# Designing a minibinder against a Kirola-like protein from Salvia

Target sequence: MGKLVSQRNIKWEGDLFNLFLFPYQFAQVAPQTVHSCDILAGSWGTVGSTILWTYNVGGAKNVAKEIVEAIDKKKKSIAYKVIEGDPLKFYSEFKIICEVHESSGHDNLVTYTLEYEKRNVESPEPTGFMDLLLHQFSKEVDDCSHRLQPN

Starting binder: MSREEREEEEEELEEEVLELSRELTREYERKTGNEAYVILAEDEDEKTASITLYDGDDDSEIKSATETVDSGESFYYYELSFLKYFFYFLFSNR

Co-folded model of the target and the binder:
Amino acid sequence: MGKLVSQRNIKWEGDLFNLFLFPYQFAQVAPQTVHSCDILAGSWGTVGSTILWTYNVGGAKNVAKEIVEAIDKKKKSIAYKVIEGDPLKFYSEFKIICEVHESSGHDNLVTYTLEYEKRNVESPEPTGFMDLLLHQFSKEVDDCSHRLQPN
Amino acid sequence: MSREEREEEEEELEEEVLELSRELTREYERKTGNEAYVILAEDEDEKTASITLYDGDDDSEIKSATETVDSGESFYYYELSFLKYFFYFLFSNR
């Protein structure tokens, strides 16, 4: 079992944790990273719900089906487990945990944790996926917040 | 020491590691004007802990450290040591 952890500040006018909890807006907020985000089972914002993601990795279309494994509203943490899709070509286990730490103003500190098990010895560390979260996805969210602010 | 007490100490160490990581990136950004980020990596099978500091503009590696964790020791203890070393390496010449 391997683990990567990194953090990033994201400016967001609303409740950033609510954005992660109800991610149906991601294709509008982060269109260069997220092509689509569709609920397949359960309800948005609930443990056990299943979401289908189509997303961009270095110009290539990737697909992942994720189940919401855990939600902790006091810590503002949500955990997604990949149950089907492109990440499982390299990993027998792959989980994404997002935790939001609100500071003063509209600054949010997000902690991204990847917990994984390599399927093969040749499987890479998932640093590319962490980079996607930090520099593609999070950057687009941050940029969108500024562009949606008319004043 | 109970299992619960040990788990609480691990959580406190994790919080300290993450706080020091943020301080490191803030200090780098203050001194250079460039954004930075830290990736913490742990491998339970290989018993390795590592930290890498990256430049946030071009994703280049600024500094990296990796060590095998001694049996029974916390990964976070090694990560704290790496972060203190990174501060010394990057900023002690001023």
């Amino acid at each position: 079992m391997g683990k990567l952890v990194s953090q990033r500040n994201i400016k967001w006018e609303g409740d950033l944790f609510n954005l992660f909890l109800f991610p149906y807006q991601f294709a509008q907020v982060a269109p260069q990273t997220v092509h689509s985000c569709d609920i397949l089972a359960g309800s948005w914002g609930t443990v056990g719900s299943t979401i289908l993601w189509t997303y961009n990795v270095g110009g290539a279309k990737n697909v992942a089906k994720e189940i919401v494994e855990a939600i902790d509203k006091k810590k503002k943490s949500i955990a997604y487990k990949v149950i089907e899709g492109d990440p499982l070509k390299f990993y027998s286990e792959f989980k994404i945990i997002c935790e939001v730490h609100e500071s003063s103003g509209h600054d949010n500190l997000v902690t991204y944790t990847l917990e994984y098990e390599k399927r093969n010895v040749e499987s890479p560390e998932p640093t590319g996926f962490m980079d996607l979260l930090l520099h593609q996805f999070s950057k687009e969210v941050d940029d969108c917040s500024h562009r949606l602010q008319p004043n | 020491m109970s299992r619960e007490e040990r788990e609480e100490e691990e959580e406190e160490l994790e919080e300290e590691v993450l706080e020091l990581s943020r301080e490191l990136t803030r200090e780098y950004e203050r001194k250079t004007g460039n954004e930075a980020y830290v990736i913490l990596a742990e491998d339970e099978d290989e018993k390795t802990a590592s930290i890498t500091l990256y430049d946030g503009d071009d994703d280049s590696e600024i500094k990296s450290a990796t060590e095998t964790v001694d049996s029974g020791e916390s990964f976070y203890y090694y990560e704290l040591s790496f972060l203190k070393y990174f501060f010394y390496f990057l900023f002690s010449n001023r």

All structures and effects described here come from computational predictions of the binding interface, not from measurements.

## Threonine in place of Glu14, isoleucine in place of Arg22

The likely effect of these two replacements was much weaker binding. Both lay in the binder's first helix, where Glu14 had formed a salt bridge with the target's Lys3, and Arg22 had rested against the target's Gln7 and Leu109.

The mutant could not be placed reliably on the target, so its contacts were unknown. Shorter, uncharged side chains may have lacked the necessary reach, but neither replacement could be blamed alone. The starting design remained the current lead.

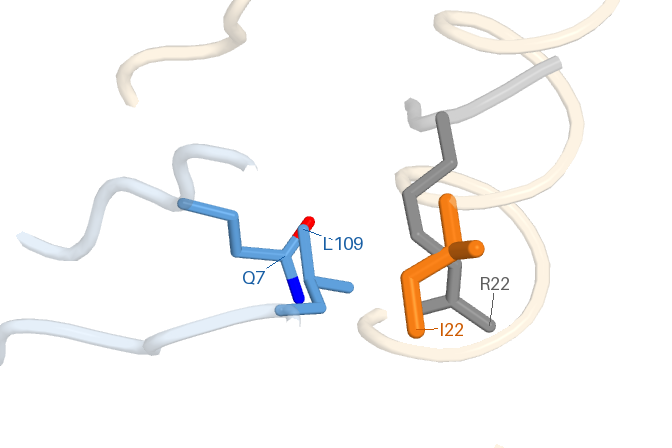
Isoleucine (orange) in place of Arg22 (gray), with the target's Gln7 and Leu109 (blue). Throughout, dashed lines are the polar contacts of just the one model drawn; the text follows the consensus of the predictions, so the two can differ.

## Lysine in place of Glu44

This mutant was predicted to gain affinity, and it became the current lead. In the loop after the binder's first strand, Glu44 had lain against the target's Met1 and shared a backbone hydrogen bond with it. Lysine kept only the bond.

Those contacts did not explain the gain. The binder's neighbouring Asp43 and Asp45 had been close to the target's Glu125 and Glu117, so a positive charge may have eased local repulsion.

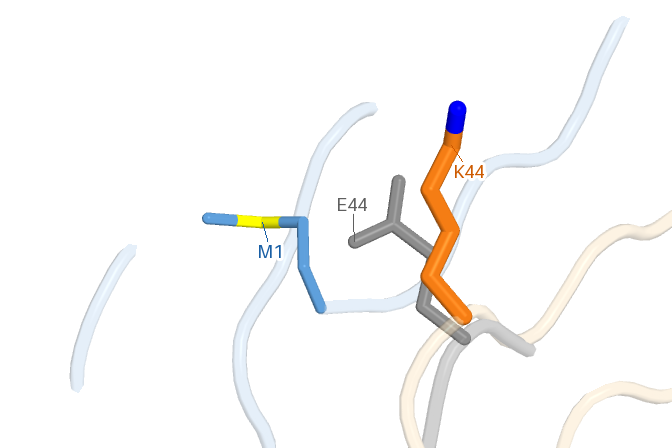
Lysine in place of Glu44, with the target's Met1.

## Valine in place of Ile51, phenylalanine in place of Tyr76

With this pair, predicted binding improved, and both replacements were carried forward. Position 51, in the binder's second strand, had no lasting target contact with either side chain. Tyr76, in the second helix, had hydrogen-bonded to the target's Lys3, whereas phenylalanine, lacking the hydroxyl, only grazed it.

That bond was evidently dispensable, but the contacts revealed neither the reason for the gain nor the replacement responsible.

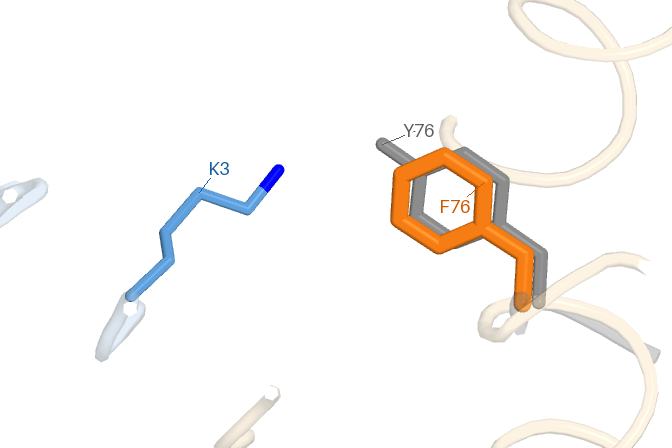
Phenylalanine in place of Tyr76, with the target's Lys3.

## Phenylalanine in place of Asp45

With this replacement engineered in, the target was expected to find the binder a far looser partner, and the current lead stayed. The binder's loop residue Asp45 had hydrogen-bonded to the backbone of the target's Met1, while sitting near the like charge of the target's Glu117.

Phenylalanine removed the repulsion, but it could not form the bond and hardly reached Met1. The polar anchor was probably worth more than the charge clash cost.

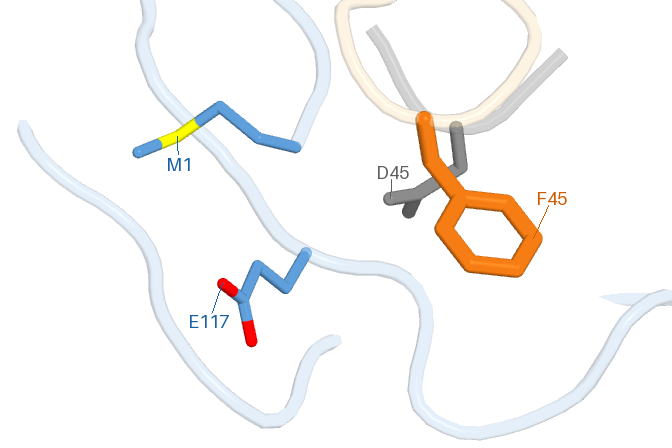
Phenylalanine in place of Asp45, with the target's Met1 and Glu117.

## Phenylalanine in place of Ile39

The likely effect here was binding neither stronger nor weaker, so isoleucine was retained. From the binder's first strand, Ile39 had nestled against the target's Leu4 and Met130. The larger ring kept both contacts and extended to the target's Ser6, Thr127 and Leu134.

This largely hydrophobic patch seemed to accept either side chain, and touching more of it brought no evident benefit.

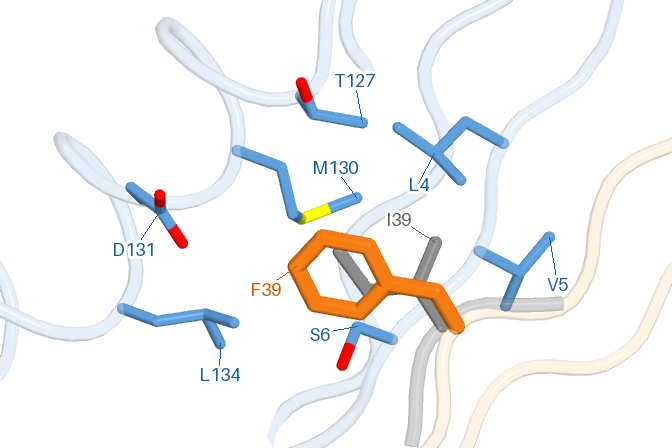
Phenylalanine in place of Ile39, with the target's Leu4, Val5, Ser6, Thr127, Met130, Asp131 and Leu134.

## Histidine in place of Leu18

This mutant was predicted to lose much of its affinity and was set aside. Leu18, in the binder's first helix, had leaned on the target's Gln7. Histidine made only glancing contact with that residue and the target's Val5.

A flat, polar ring was probably a poor substitute for leucine's shape and nonpolar surface. The result also showed that a polar target residue could take a hydrophobic partner.

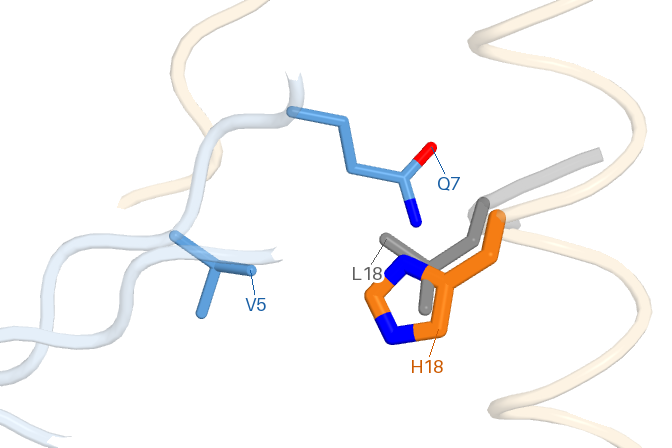
Histidine in place of Leu18, with the target's Val5 and Gln7.

## Serine in place of Tyr37, lysine in place of Asp59

With these replacements, modelled binding improved, and the mutant became the current lead. Tyr37, in the binder's first strand, had covered the target's helical residues Leu134 and His135. Serine instead hydrogen-bonded to His135. In the binder's third strand, Asp59 had faced the like charge of the target's Asp131. Lysine lay against that aspartate and formed a salt bridge with it.

Other contacts changed too. The binder's Glu35 gained a salt bridge to the target's Arg8 and a hydrogen bond to His135, and the binder's Tyr54 gained a hydrogen bond to Asp131. The binder's Leu40 lost its packing against the target's Val5.

Turning repulsion into attraction plausibly helped, and removing the bulky ring may have let polar neighbours approach. Neither replacement was tested alone, so the credit could not be divided.

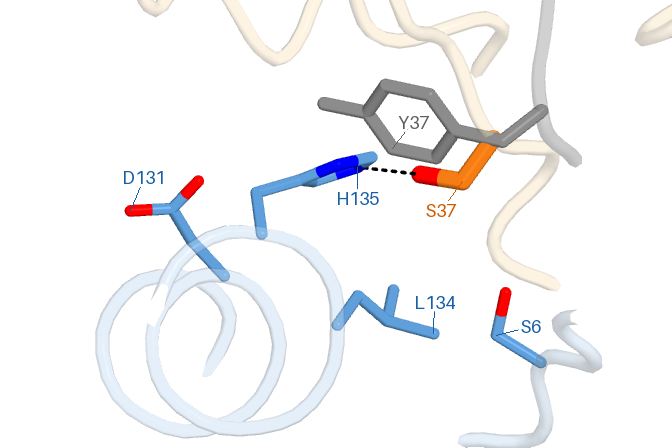
Serine in place of Tyr37, with the target's Ser6, Asp131, Leu134 and His135.

## Valine in place of Leu24, methionine in place of Phe86

The target was expected to find this mutant an essentially unchanged partner, and it was not adopted. The positions lay in the binder's first and second helices. Neither touched the target consistently before or after, which probably explained why these hydrophobic exchanges mattered so little.

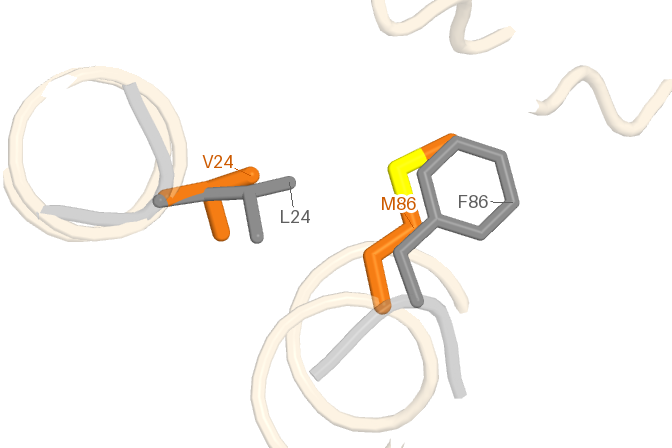
Valine in place of Leu24 and methionine in place of Phe86, with no target residue near enough to draw.

## Threonine in place of Asp70

The likely effect was no real change in binding, and the current lead stayed. The replacement removed a negative charge from a binder loop, but neither side chain engaged the target in a sustained way.

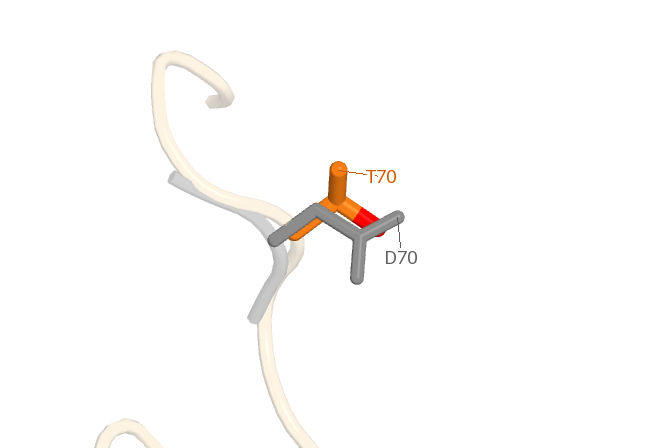
Threonine in place of Asp70, with no target residue near enough to draw.

## Lysine in place of Glu14, glutamate in place of Tyr85

This mutant was predicted to keep roughly the affinity of the current lead and was not carried forward. Neither of these helical binder positions held a stable target contact, before or after.

Glu14 had already lost its original salt bridge to the target's Lys3, which probably made the charge reversal tolerable. In hindsight, this cast suspicion on the loss of Arg22 in the first mutant, although the background and the replacement at position 14 both differed.

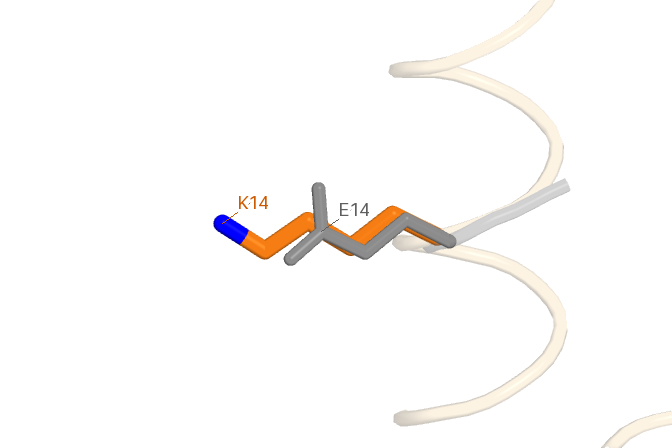
Lysine in place of Glu14, with no target residue near enough to draw.

## Alanine in place of Gly56, leucine in place of Ala65

With this pair, computed binding held steady, and neither replacement was kept. Gly56, in a binder loop, had only brushed the target's Asp131 and His135. Alanine's methyl group settled against His135, while the binder's Lys59 stopped packing against Asp131. Position 65, in the third strand, had no regular target contact either way. The small gain and loss may have cancelled.

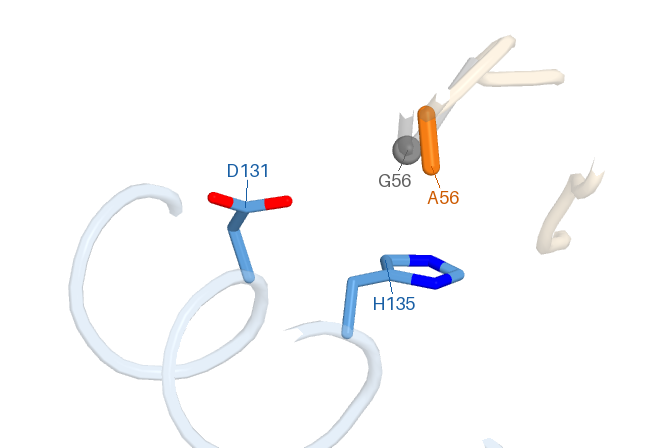
Alanine in place of Gly56, with the target's Asp131 and His135.

## Alanine alone in place of Gly56

The target was again expected to find the binder about as tight a partner, so glycine stayed. Alanine once more met the target's His135, and the binder's Lys59 again lost its packing against the target's Asp131, tying that exchange to position 56. The binder's Glu42 also gained a salt bridge to the target's Lys3, without evident net benefit.

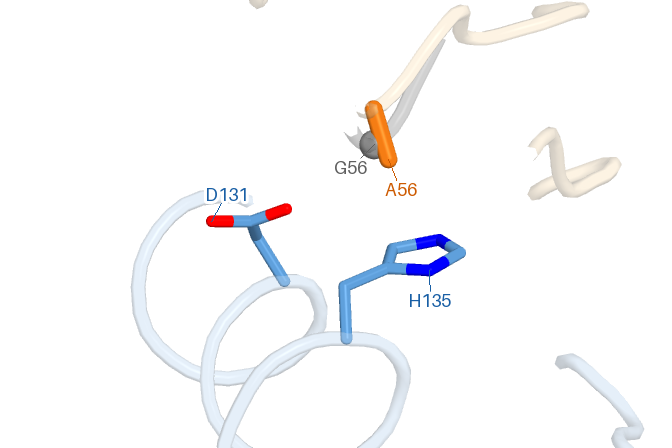
Alanine alone in place of Gly56, with the target's Asp131 and His135.

## Methionine in place of Glu79, isoleucine in place of Leu80

The likely effect was that binding became neither stronger nor weaker, and the current lead stood. Both positions, in the binder's second helix, lacked persistent target contacts throughout. The binder's Leu40 regained its packing against the target's Val5, apparently to little effect.

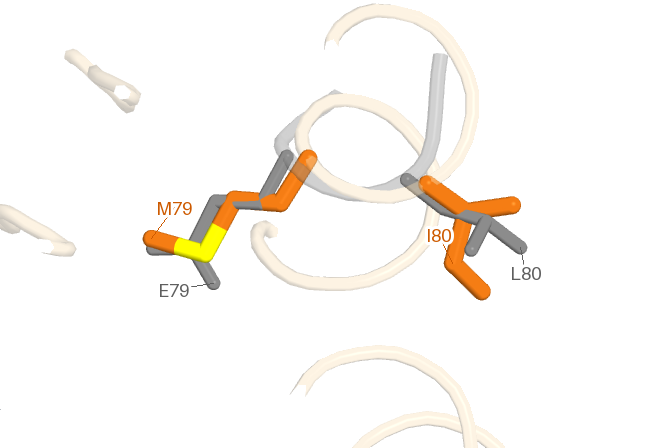
Methionine in place of Glu79 and isoleucine in place of Leu80, with no target residue near enough to draw.

## Valine in place of Leu18, aspartate in place of Glu35

This mutant was predicted to lose a great deal of affinity and was dropped. Each replacement shortened a side chain, and the binder shifted on the target. Where Leu18 had met the target's Gln7, valine met the target's His101 and Leu109. The binder's loop residue Glu35 had linked the target's Arg8 and His135. Aspartate kept the Arg8 salt bridge and added one to the target's Lys139, but lost His135 and approached the like charge of the target's Asp142.

The binder's Ser21 and Thr25 gained hydrogen bonds to the target's Gln7 and Asn9, and its Ser37 settled against the target's Leu134. However, the binder's Arg22, Ser37 and Val38 lost hydrogen bonds to the target's Gln7, His135 and Ser6, respectively. Side-chain length probably helped hold the original alignment, though the two effects could not be separated.

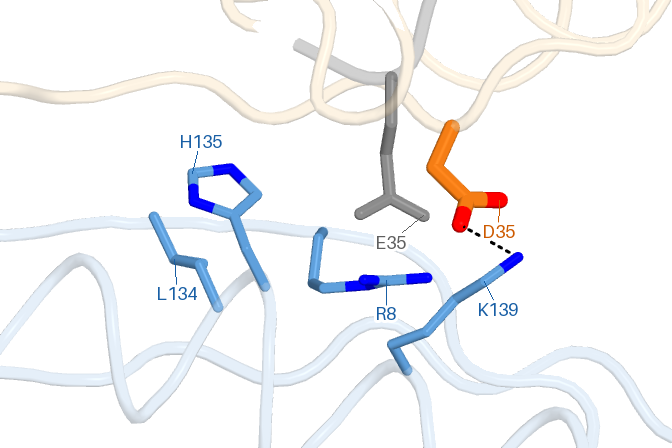
Aspartate in place of Glu35, with the target's Arg8, Leu134, His135 and Lys139.

## Arginine in place of Gly56

With arginine here, predicted binding weakened, and the current lead was retained. Where glycine had skimmed the target's Asp131 and His135, arginine brought a positive charge near the target's Arg8. The binder's Glu35 lost its bonds to Arg8 and His135, and the binder's Ser37 lost its bond to His135. Renewed packing between the binder's Leu40 and the target's Val5 did not compensate.

Since alanine had been tolerated, arginine's bulk, charge or both probably disrupted this polar network.

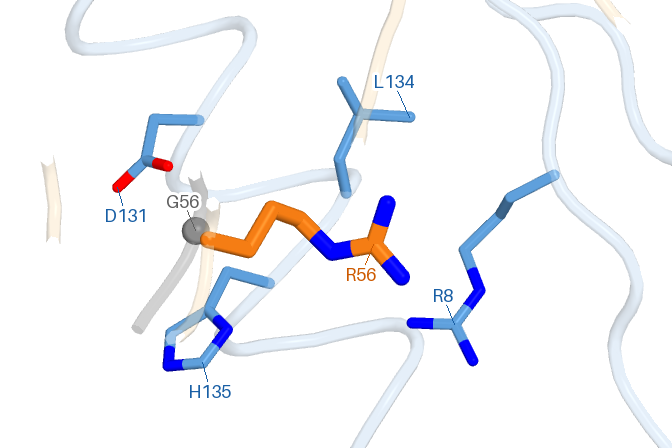
Arginine in place of Gly56, with the target's Arg8, Asp131, Leu134 and His135.

## The final design

The best design carried serine in place of Tyr37, lysine in place of Glu44, valine in place of Ile51, lysine in place of Asp59 and phenylalanine in place of Tyr76. It was predicted to bind far better than the starting design, with a confidently modelled interface.

Final sequence: MSREEREEEEEELEEEVLELSRELTREYERKTGNEASVILAEDKDEKTASVTLYDGDDKSEIKSATETVDSGESFFYYELSFLKYFFYFLFSNR

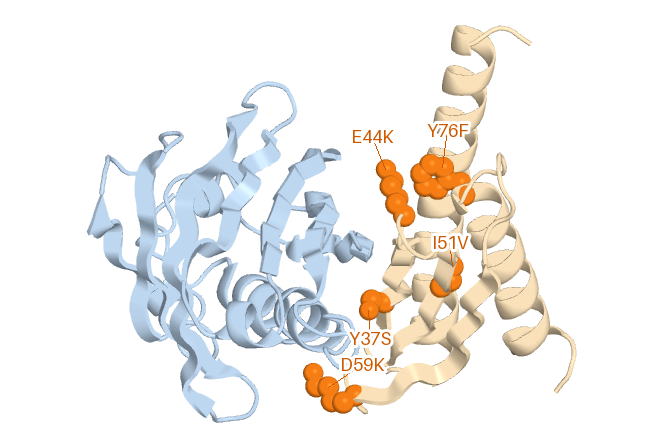
The final complex, with the target in pale blue, the binder in pale orange and the side chains that differ from the start as orange spheres.

## What the target wanted from a binder

The predictions favored a binder strand running along the target's N-terminal segment, with the backbone of binder residues 38, 40, 42 and 44 hydrogen-bonded to the target's Ser6, Val5, Lys3 and Met1. They favored Asp45 as a polar anchor on the Met1 backbone, and isoleucine or phenylalanine at binder position 39 against the target's Leu4 and Met130. On the binder's first helix, they supported leucine at 18 against the target's Gln7 and, less certainly, a long polar side chain at 22 reaching Gln7 and the target's Leu109.

Along the target's helix, the predictions favored complementary polar groups: the binder's Glu35 spanning Arg8 and His135, Ser37 bonding to His135, and Lys59 and Tyr54 meeting Asp131. Binder position 56 did best with glycine or alanine. The changes to avoid were arginine at 56, phenylalanine at 45, histidine at 18, and the paired shortening of side chains at 14 and 22 or at 18 and 35.